# A minibinder against an archaeal Roadblock/LAMTOR2 domain

The binder covers a largely hydrophobic helix face, a neighbouring strand edge and an acidic loop on its target, a Roadblock/LAMTOR2 domain-containing protein from a Nitrososphaeria archaeon. Its 63 residues meet this surface with a short strand and two helices.

Target sequence: MPEESLMELCRRLVASSRESLESAMVVTEDGVILAHNPVDRVNEDAAAVGAAVVAGLKYISEHYGLGKVSRFDVDLVSGGARRKLVMKPMEGGKILILITSQRPNLGLIDLLLEQVR

Starting binder: MISIIVPEEKLLPTAIPIVKQQIEIVKELIKEGDGENVEEDKKMLKKLEKNLEKLEEQERKRQ

Co-folded model of the target and the binder:
Amino acid sequence: MPEESLMELCRRLVASSRESLESAMVVTEDGVILAHNPVDRVNEDAAAVGAAVVAGLKYISEHYGLGKVSRFDVDLVSGGARRKLVMKPMEGGKILILITSQRPNLGLIDLLLEQVR
Amino acid sequence: MISIIVPEEKLLPTAIPIVKQQIEIVKELIKEGDGENVEEDKKMLKKLEKNLEKLEEQERKRQ
């Protein structure tokens, strides 16, 4: 099977989410944005926070033998609206960062994330 | 799965103490110094310190 690019991954996740994802991006552990969709909705705070917090959490969990970090979620609140910031470690030191709609189908998001390596 | 509730404008200020705590944990790992991973621990410490600097700088720019 041809390998999916990081940009194709971000586009597919948003498109397959049935409007549950407002954006998807992939960053390095240093916070460098490798891909994002939509291209005009980059949340730079989420990129920096996702990189920093997940990198450390992953290392510490591994050191204590607790296993792999599956994902780390934050509920973001702005103006009475609530969205989820979902951060999932990927292979190769990358981190997938998703921002949901206000009423996302969380079960669908869980299924989509099961396929991300 | 870890889930916390954060006002969006507080995302950076909330993350900063978390990374500081991670730094202290890794410093303790280095201090114990009997592991085959001491050089990896030192590399992670440098990465966490750089990430903290970026978070703090980005927060200052928001103010």

All structures and effects here are computed rather than measured, and come from comparing predicted interfaces. Each mutant is made from, and judged against, the incumbent, meaning the best design so far. Its mutations carry forward only if it becomes the incumbent.

## The helix face

If the binder is given Asp41Tyr/Leu55Gly/Arg62Tyr, it is predicted to bind far worse. The mutant cannot be placed reliably on the target. Originally, binder Asp41 hydrogen-bonds to target Tyr59, Leu55 covers target Ala48, Val49 and Ala52, and Arg62 pairs with target Asp45. Disturbing any of these could matter, and glycine may also destabilize the helix.

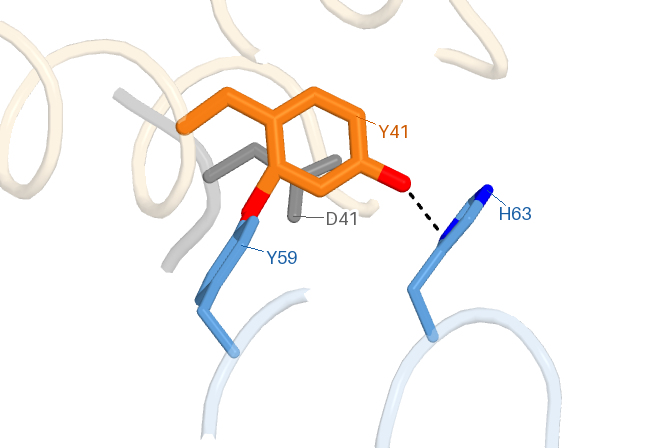
Asp41Tyr beside target Tyr59 and His63, with the old side chain gray, the new one orange and target residues blue. These views use one predicted model apiece and draw its polar contacts as dashes; the text follows the consensus of the predictions, so the two can differ.

Introducing Ile5Val/Leu29Trp/Asn51Phe sharply decreases predicted affinity. Binder Val5 still touches target Asp75, and Trp29 spreads from target His63 to Tyr59, Ile60 and Tyr64. Binder Phe51 adds packing but loses a hydrogen bond to the backbone of target Glu29. Either ring may be too bulky for its site.

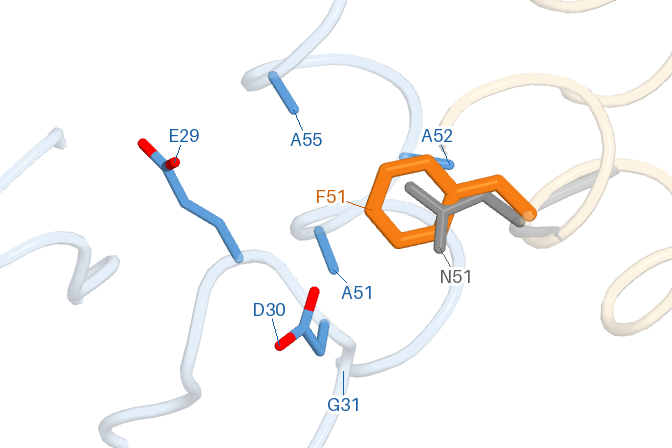
Asn51Phe among target Glu29, Asp30, Ala51, Ala52 and Ala55.

Leu11Ala/Leu29Val is strongly unfavorable for modelled binding. Binder Leu11 nestles against target Asp45, Val49, Leu76 and Leu85, whereas alanine only grazes Val49 and Leu76. Binder Val29 still meets target His63, so lost hydrophobic filling at position 11 is a plausible, though unisolated, cause.

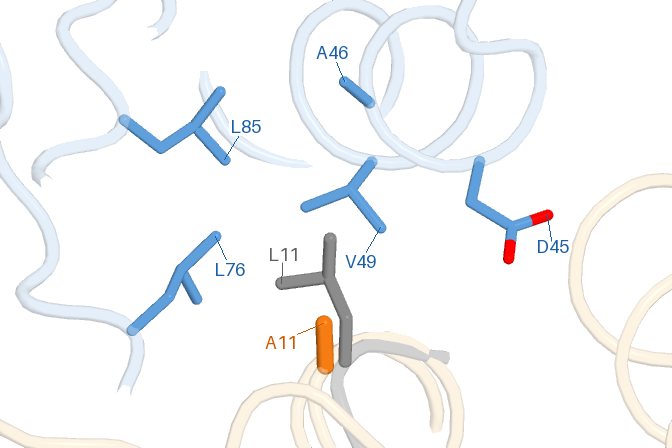
Leu11Ala with target Asp45, Val49, Leu76 and Leu85.

## The strand edge and aromatic patch

Given Ile4Tyr/Glu8Leu, the binder is expected to bind worse. Both positions keep their backbone hydrogen bonds, to target Asp75 and Val77 respectively. Binder Leu8 touches target Ser78 but cannot make glutamate's salt bridge to Arg83, which may contribute.

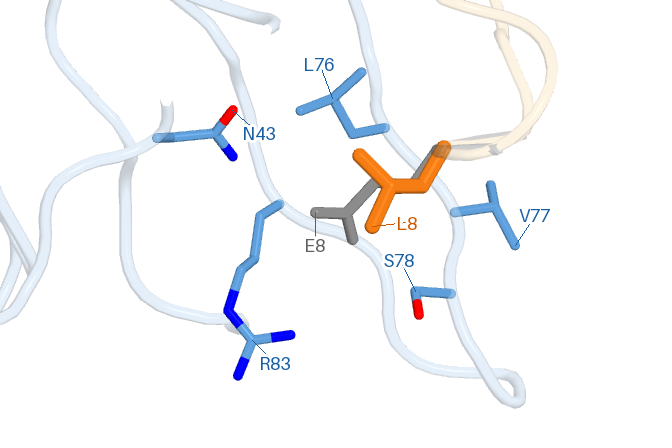
Glu8Leu near target Val77, Ser78 and Arg83.

Introducing Ile2Tyr/Ile5Val/Asp41His increases predicted affinity, and this mutant becomes the incumbent. Binder His41 preserves the hydrogen bonding to target Tyr59 and also reaches His63, suggesting that a polar ring suits this aromatic patch. Binder Val5 adds contact with target Arg82, while Tyr2 finds no lasting partner. The credit cannot be assigned to one mutation.

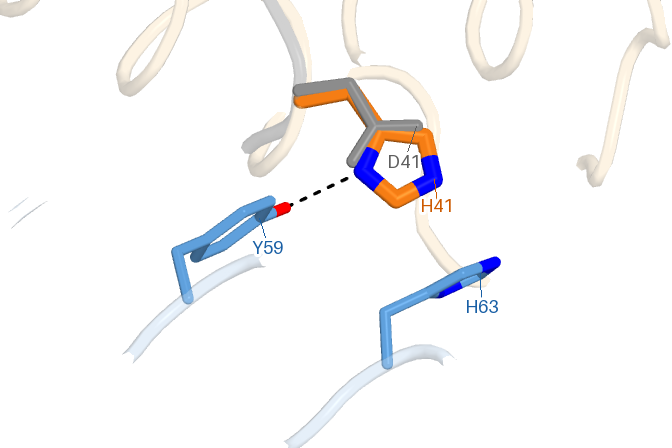
Asp41His beside target Tyr59 and His63.

Leu29Phe/Lys47Arg is favorable for computed binding, and both mutations carry forward. Binder Leu29 only brushes target His63 and Tyr64, while phenylalanine lies against both, plus Tyr59 and Ile60. On the binder's second helix, Arg47 extends the salt bridging from target Glu29 to Asp30 as well. Aromatic packing and charge pairing may each help.

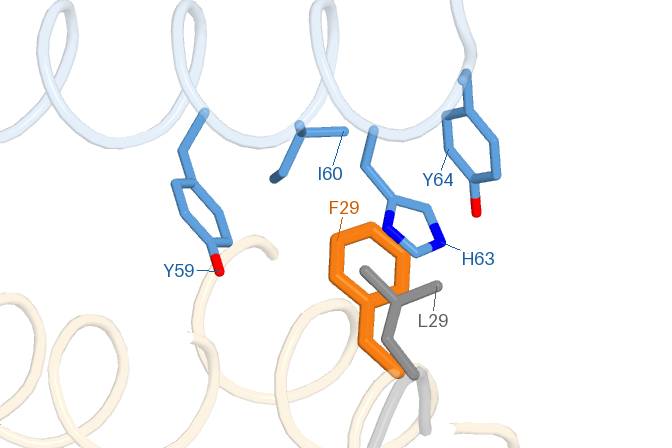
Leu29Phe with target Tyr59, Ile60, His63 and Tyr64.

## The acidic rim

If the binder receives Ser3His/Glu40Lys/Asn51Phe, it is predicted to bind far worse. Binder His3 hardly reaches the target, and Lys40 stays against target Tyr59, adding a hydrogen bond through its backbone. Binder Phe51 again trades the hydrogen bond to target Glu29 for wider packing. Its recurrence suggests that a large nonpolar ring fits poorly beside the acidic loop.

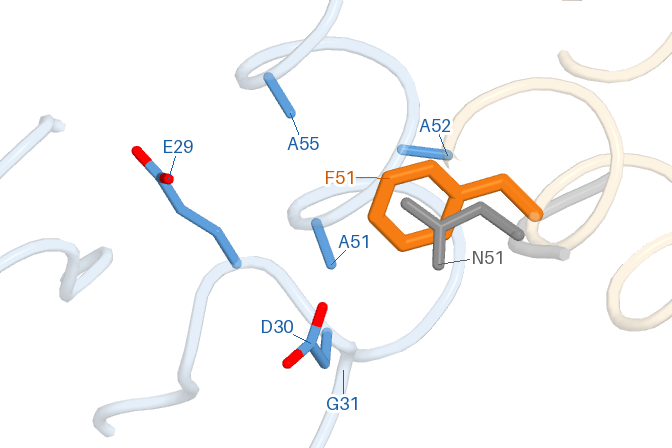
Asn51Phe with target Glu29, Asp30, Gly31 and Ala52.

Introducing Val19Thr/Gln58Arg leaves predicted affinity about unchanged. Binder Arg58 replaces hydrogen bonds to target Glu44 and Asp45 with salt bridges, but binder Arg62 loses its own bridge to Asp45. The more polar Thr19 loosens contact with target Ala52. Gains and losses may cancel.

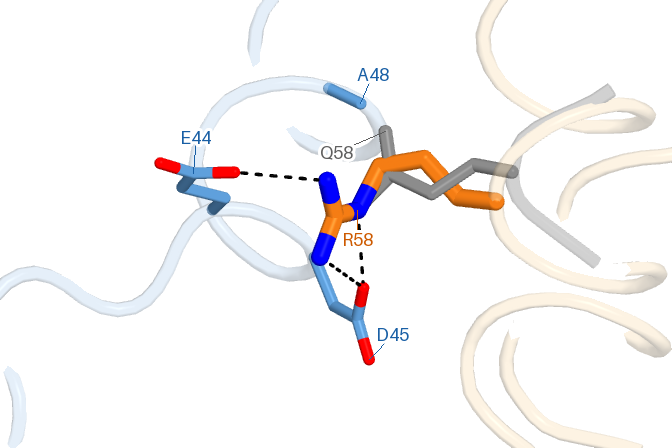
Gln58Arg near target Glu44, Asp45 and Ala48.

Leu12Gln/Asn51Gln is strongly unfavorable for modelled binding. The local contacts do not explain this: binder Gln12 gains a hydrogen bond to the backbone of target Asp45, and Gln51 keeps asparagine's partners. Elsewhere, binder Leu11, Lys54 and Gln58 lose contacts with target Leu76, Asp30 and Asp45 respectively, so the mutations may shift the overall fit.

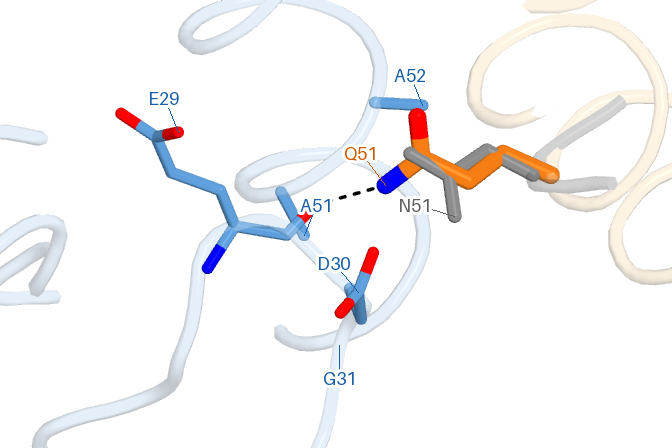
Asn51Gln with target Glu29, Asp30 and Ala52.

## Packing along the helix and strand

Given Ser3His/Glu40Lys/Met44Phe, the binder is expected to bind about as well as the incumbent. Binder His3 remains peripheral, and Lys40 still rests on target Tyr59. Binder Phe44 adds target Gly56 to methionine's partners, Ala55 and Tyr59, but binder His41 loses its backbone hydrogen bond to Tyr59, possibly offsetting the gain.

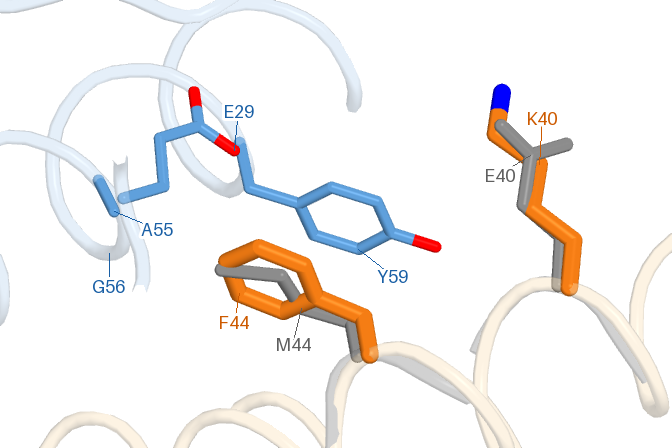
Met44Phe and Glu40Lys near target Ala55, Gly56 and Tyr59.

Introducing Met1Glu/Glu8Ile/Phe29Leu greatly decreases predicted affinity. Binder position 1 loses only faint contacts, and Ile8 keeps those with target Val77 and Ser78. Binder Leu29 retains just Tyr64 from the target's aromatic patch. Losing the ring is the most visible explanation, although the other mutations may contribute.

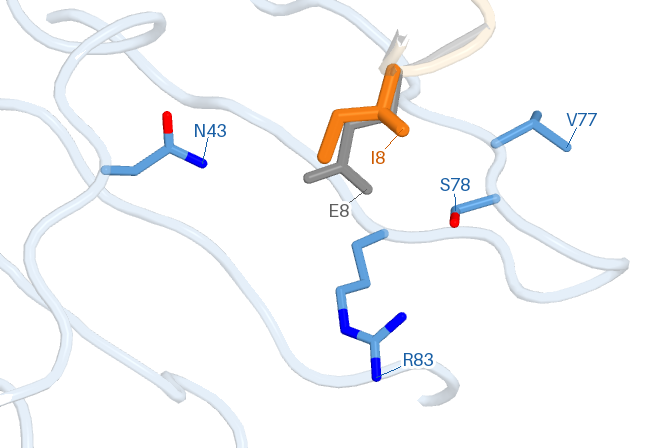
Glu8Ile near target Val77, Ser78 and Arg83.

Ile4Thr/Leu55Ala is unfavorable for computed binding. Binder Thr4 keeps its backbone pairing with target Asp75 but no longer covers Phe72, while binder Ala55 falls short of target Ala48 and Val49. Both mutations remove hydrophobic contact, which probably accounts for the decline.

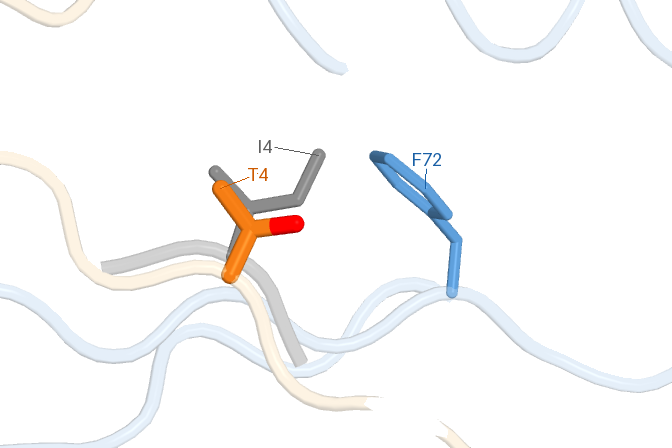
Ile4Thr beside target Phe72.

If the binder is given Ile4Arg/Val6Tyr/Glu8Ile, it is predicted to bind worse. These positions lose their backbone hydrogen bonds to target Asp75 and Val77. Binder Arg4 has no stable partner, Tyr6 moves to target Arg83 and Ile99, and Ile8 meets target Leu76. Together, the mutations appear to undo the strand pairing.

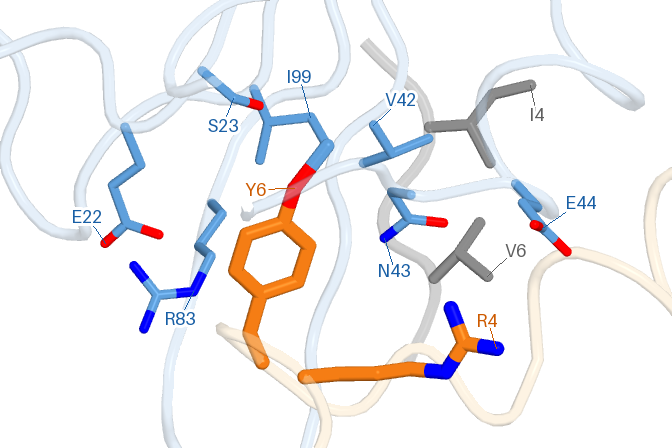
Val6Tyr and Ile4Arg, with the old binder overlaid on the new pose and target residues including Arg83 and Ile99.

## The helix centre and interface margins

Introducing Glu9Gln/Gln22Glu/Gln58Ile leaves predicted affinity essentially unchanged. Binder Gln9 still only skims target Val77. Binder Glu22 stays over target Gly56 and Ile60, its hydrogen bond moving from the backbone of Val53 to that of Leu57. Binder Ile58 gives up hydrogen bonds to target Glu44 and Asp45, which may be dispensable or compensated.

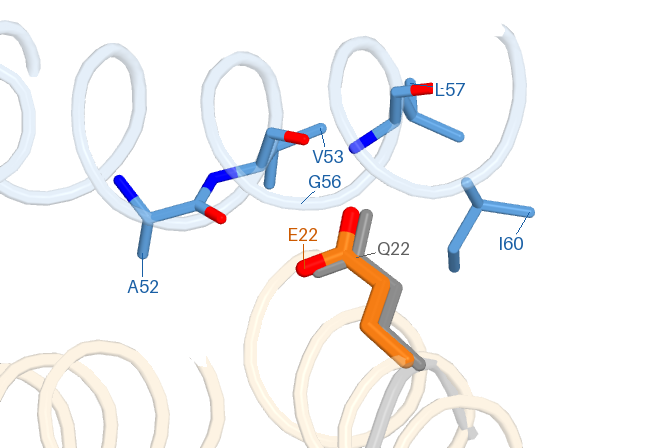
Gln22Glu with target Val53, Gly56, Leu57 and Ile60.

Gln22Tyr/Gln58Arg is favorable for modelled binding, and this mutant becomes the incumbent. Binder Tyr22 keeps the hydrogen bond to the backbone of target Val53 and lies across Val53, Gly56, Leu57 and Ile60, where glycine plausibly leaves room for a ring. Binder Arg58 again bridges to target Glu44 and Asp45 at the expense of Arg62. Its earlier neutral result alongside Val19Thr hints that tyrosine matters, but neither mutation is tested alone.

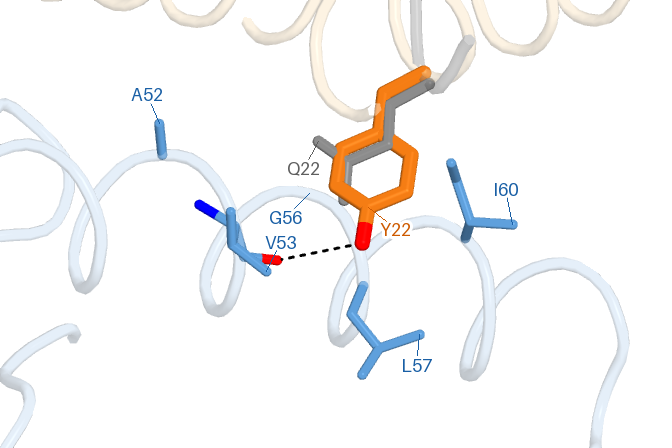
Gln22Tyr with target Val53, Gly56, Leu57 and Ile60.

Given Ser3His/Glu40Lys, the binder is expected to bind much as before. Binder His3 adds packing against target Asp73 and a hydrogen bond to Asp75, to no evident benefit. Binder Lys40 keeps a backbone hydrogen bond to target Tyr59, which needs no particular side chain. Although the incumbent differs, this result points to Asn51Phe as the cause of the large drop when it accompanies this pair.

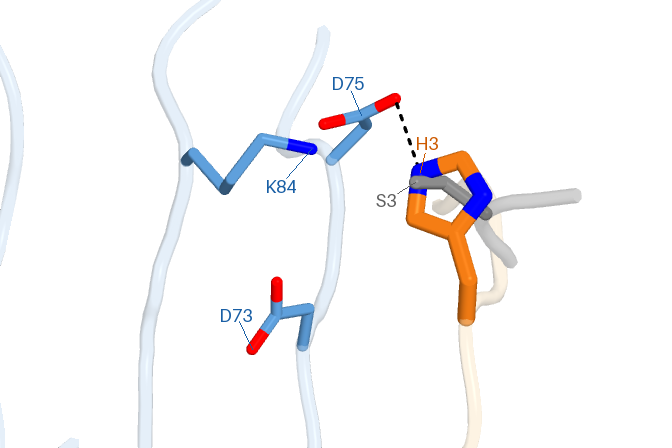
Ser3His near target Asp73, Asp75 and Lys84.

## The whole interface

The best design carries Ile2Tyr/Ile5Val/Gln22Tyr/Leu29Phe/Asp41His/Lys47Arg/Gln58Arg. Its interface is confidently modelled, and it is predicted to bind far better than the starting binder.

Final binder: MYSIVVPEEKLLPTAIPIVKQYIEIVKEFIKEGDGENVEEHKKMLKRLEKNLEKLEERERKRQ

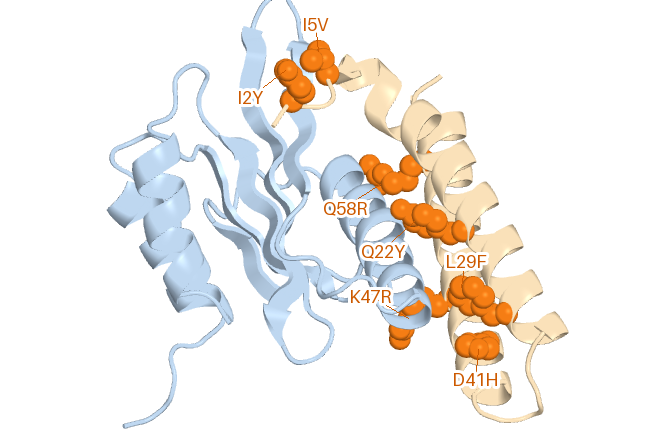
The final complex, with the target pale blue, the binder pale orange and side chains that differ from the start as orange spheres.

The predictions favor a binder strand that pairs with target Asp75 and Val77, with hydrophobic Ile4 and Val6 covering target Phe72 and Val74. They favor leucines at binder positions 11 and 55, around target Val49. Further along that helix, the preferred designs carry rings: binder Tyr22 over target Gly56, Phe29 on the aromatic patch, and His41 against target Tyr59. At the acidic rim, they have arginines at binder positions 47 and 58 and a small, polar asparagine at 51.

Most of these preferences are inferred from combined mutations. With that caution, the predictions argue against shrinking the binder's Leu11, Phe29 or Leu55, replacing its Glu8 with a hydrophobic residue, enlarging its Asn51, or disrupting the strand pairing.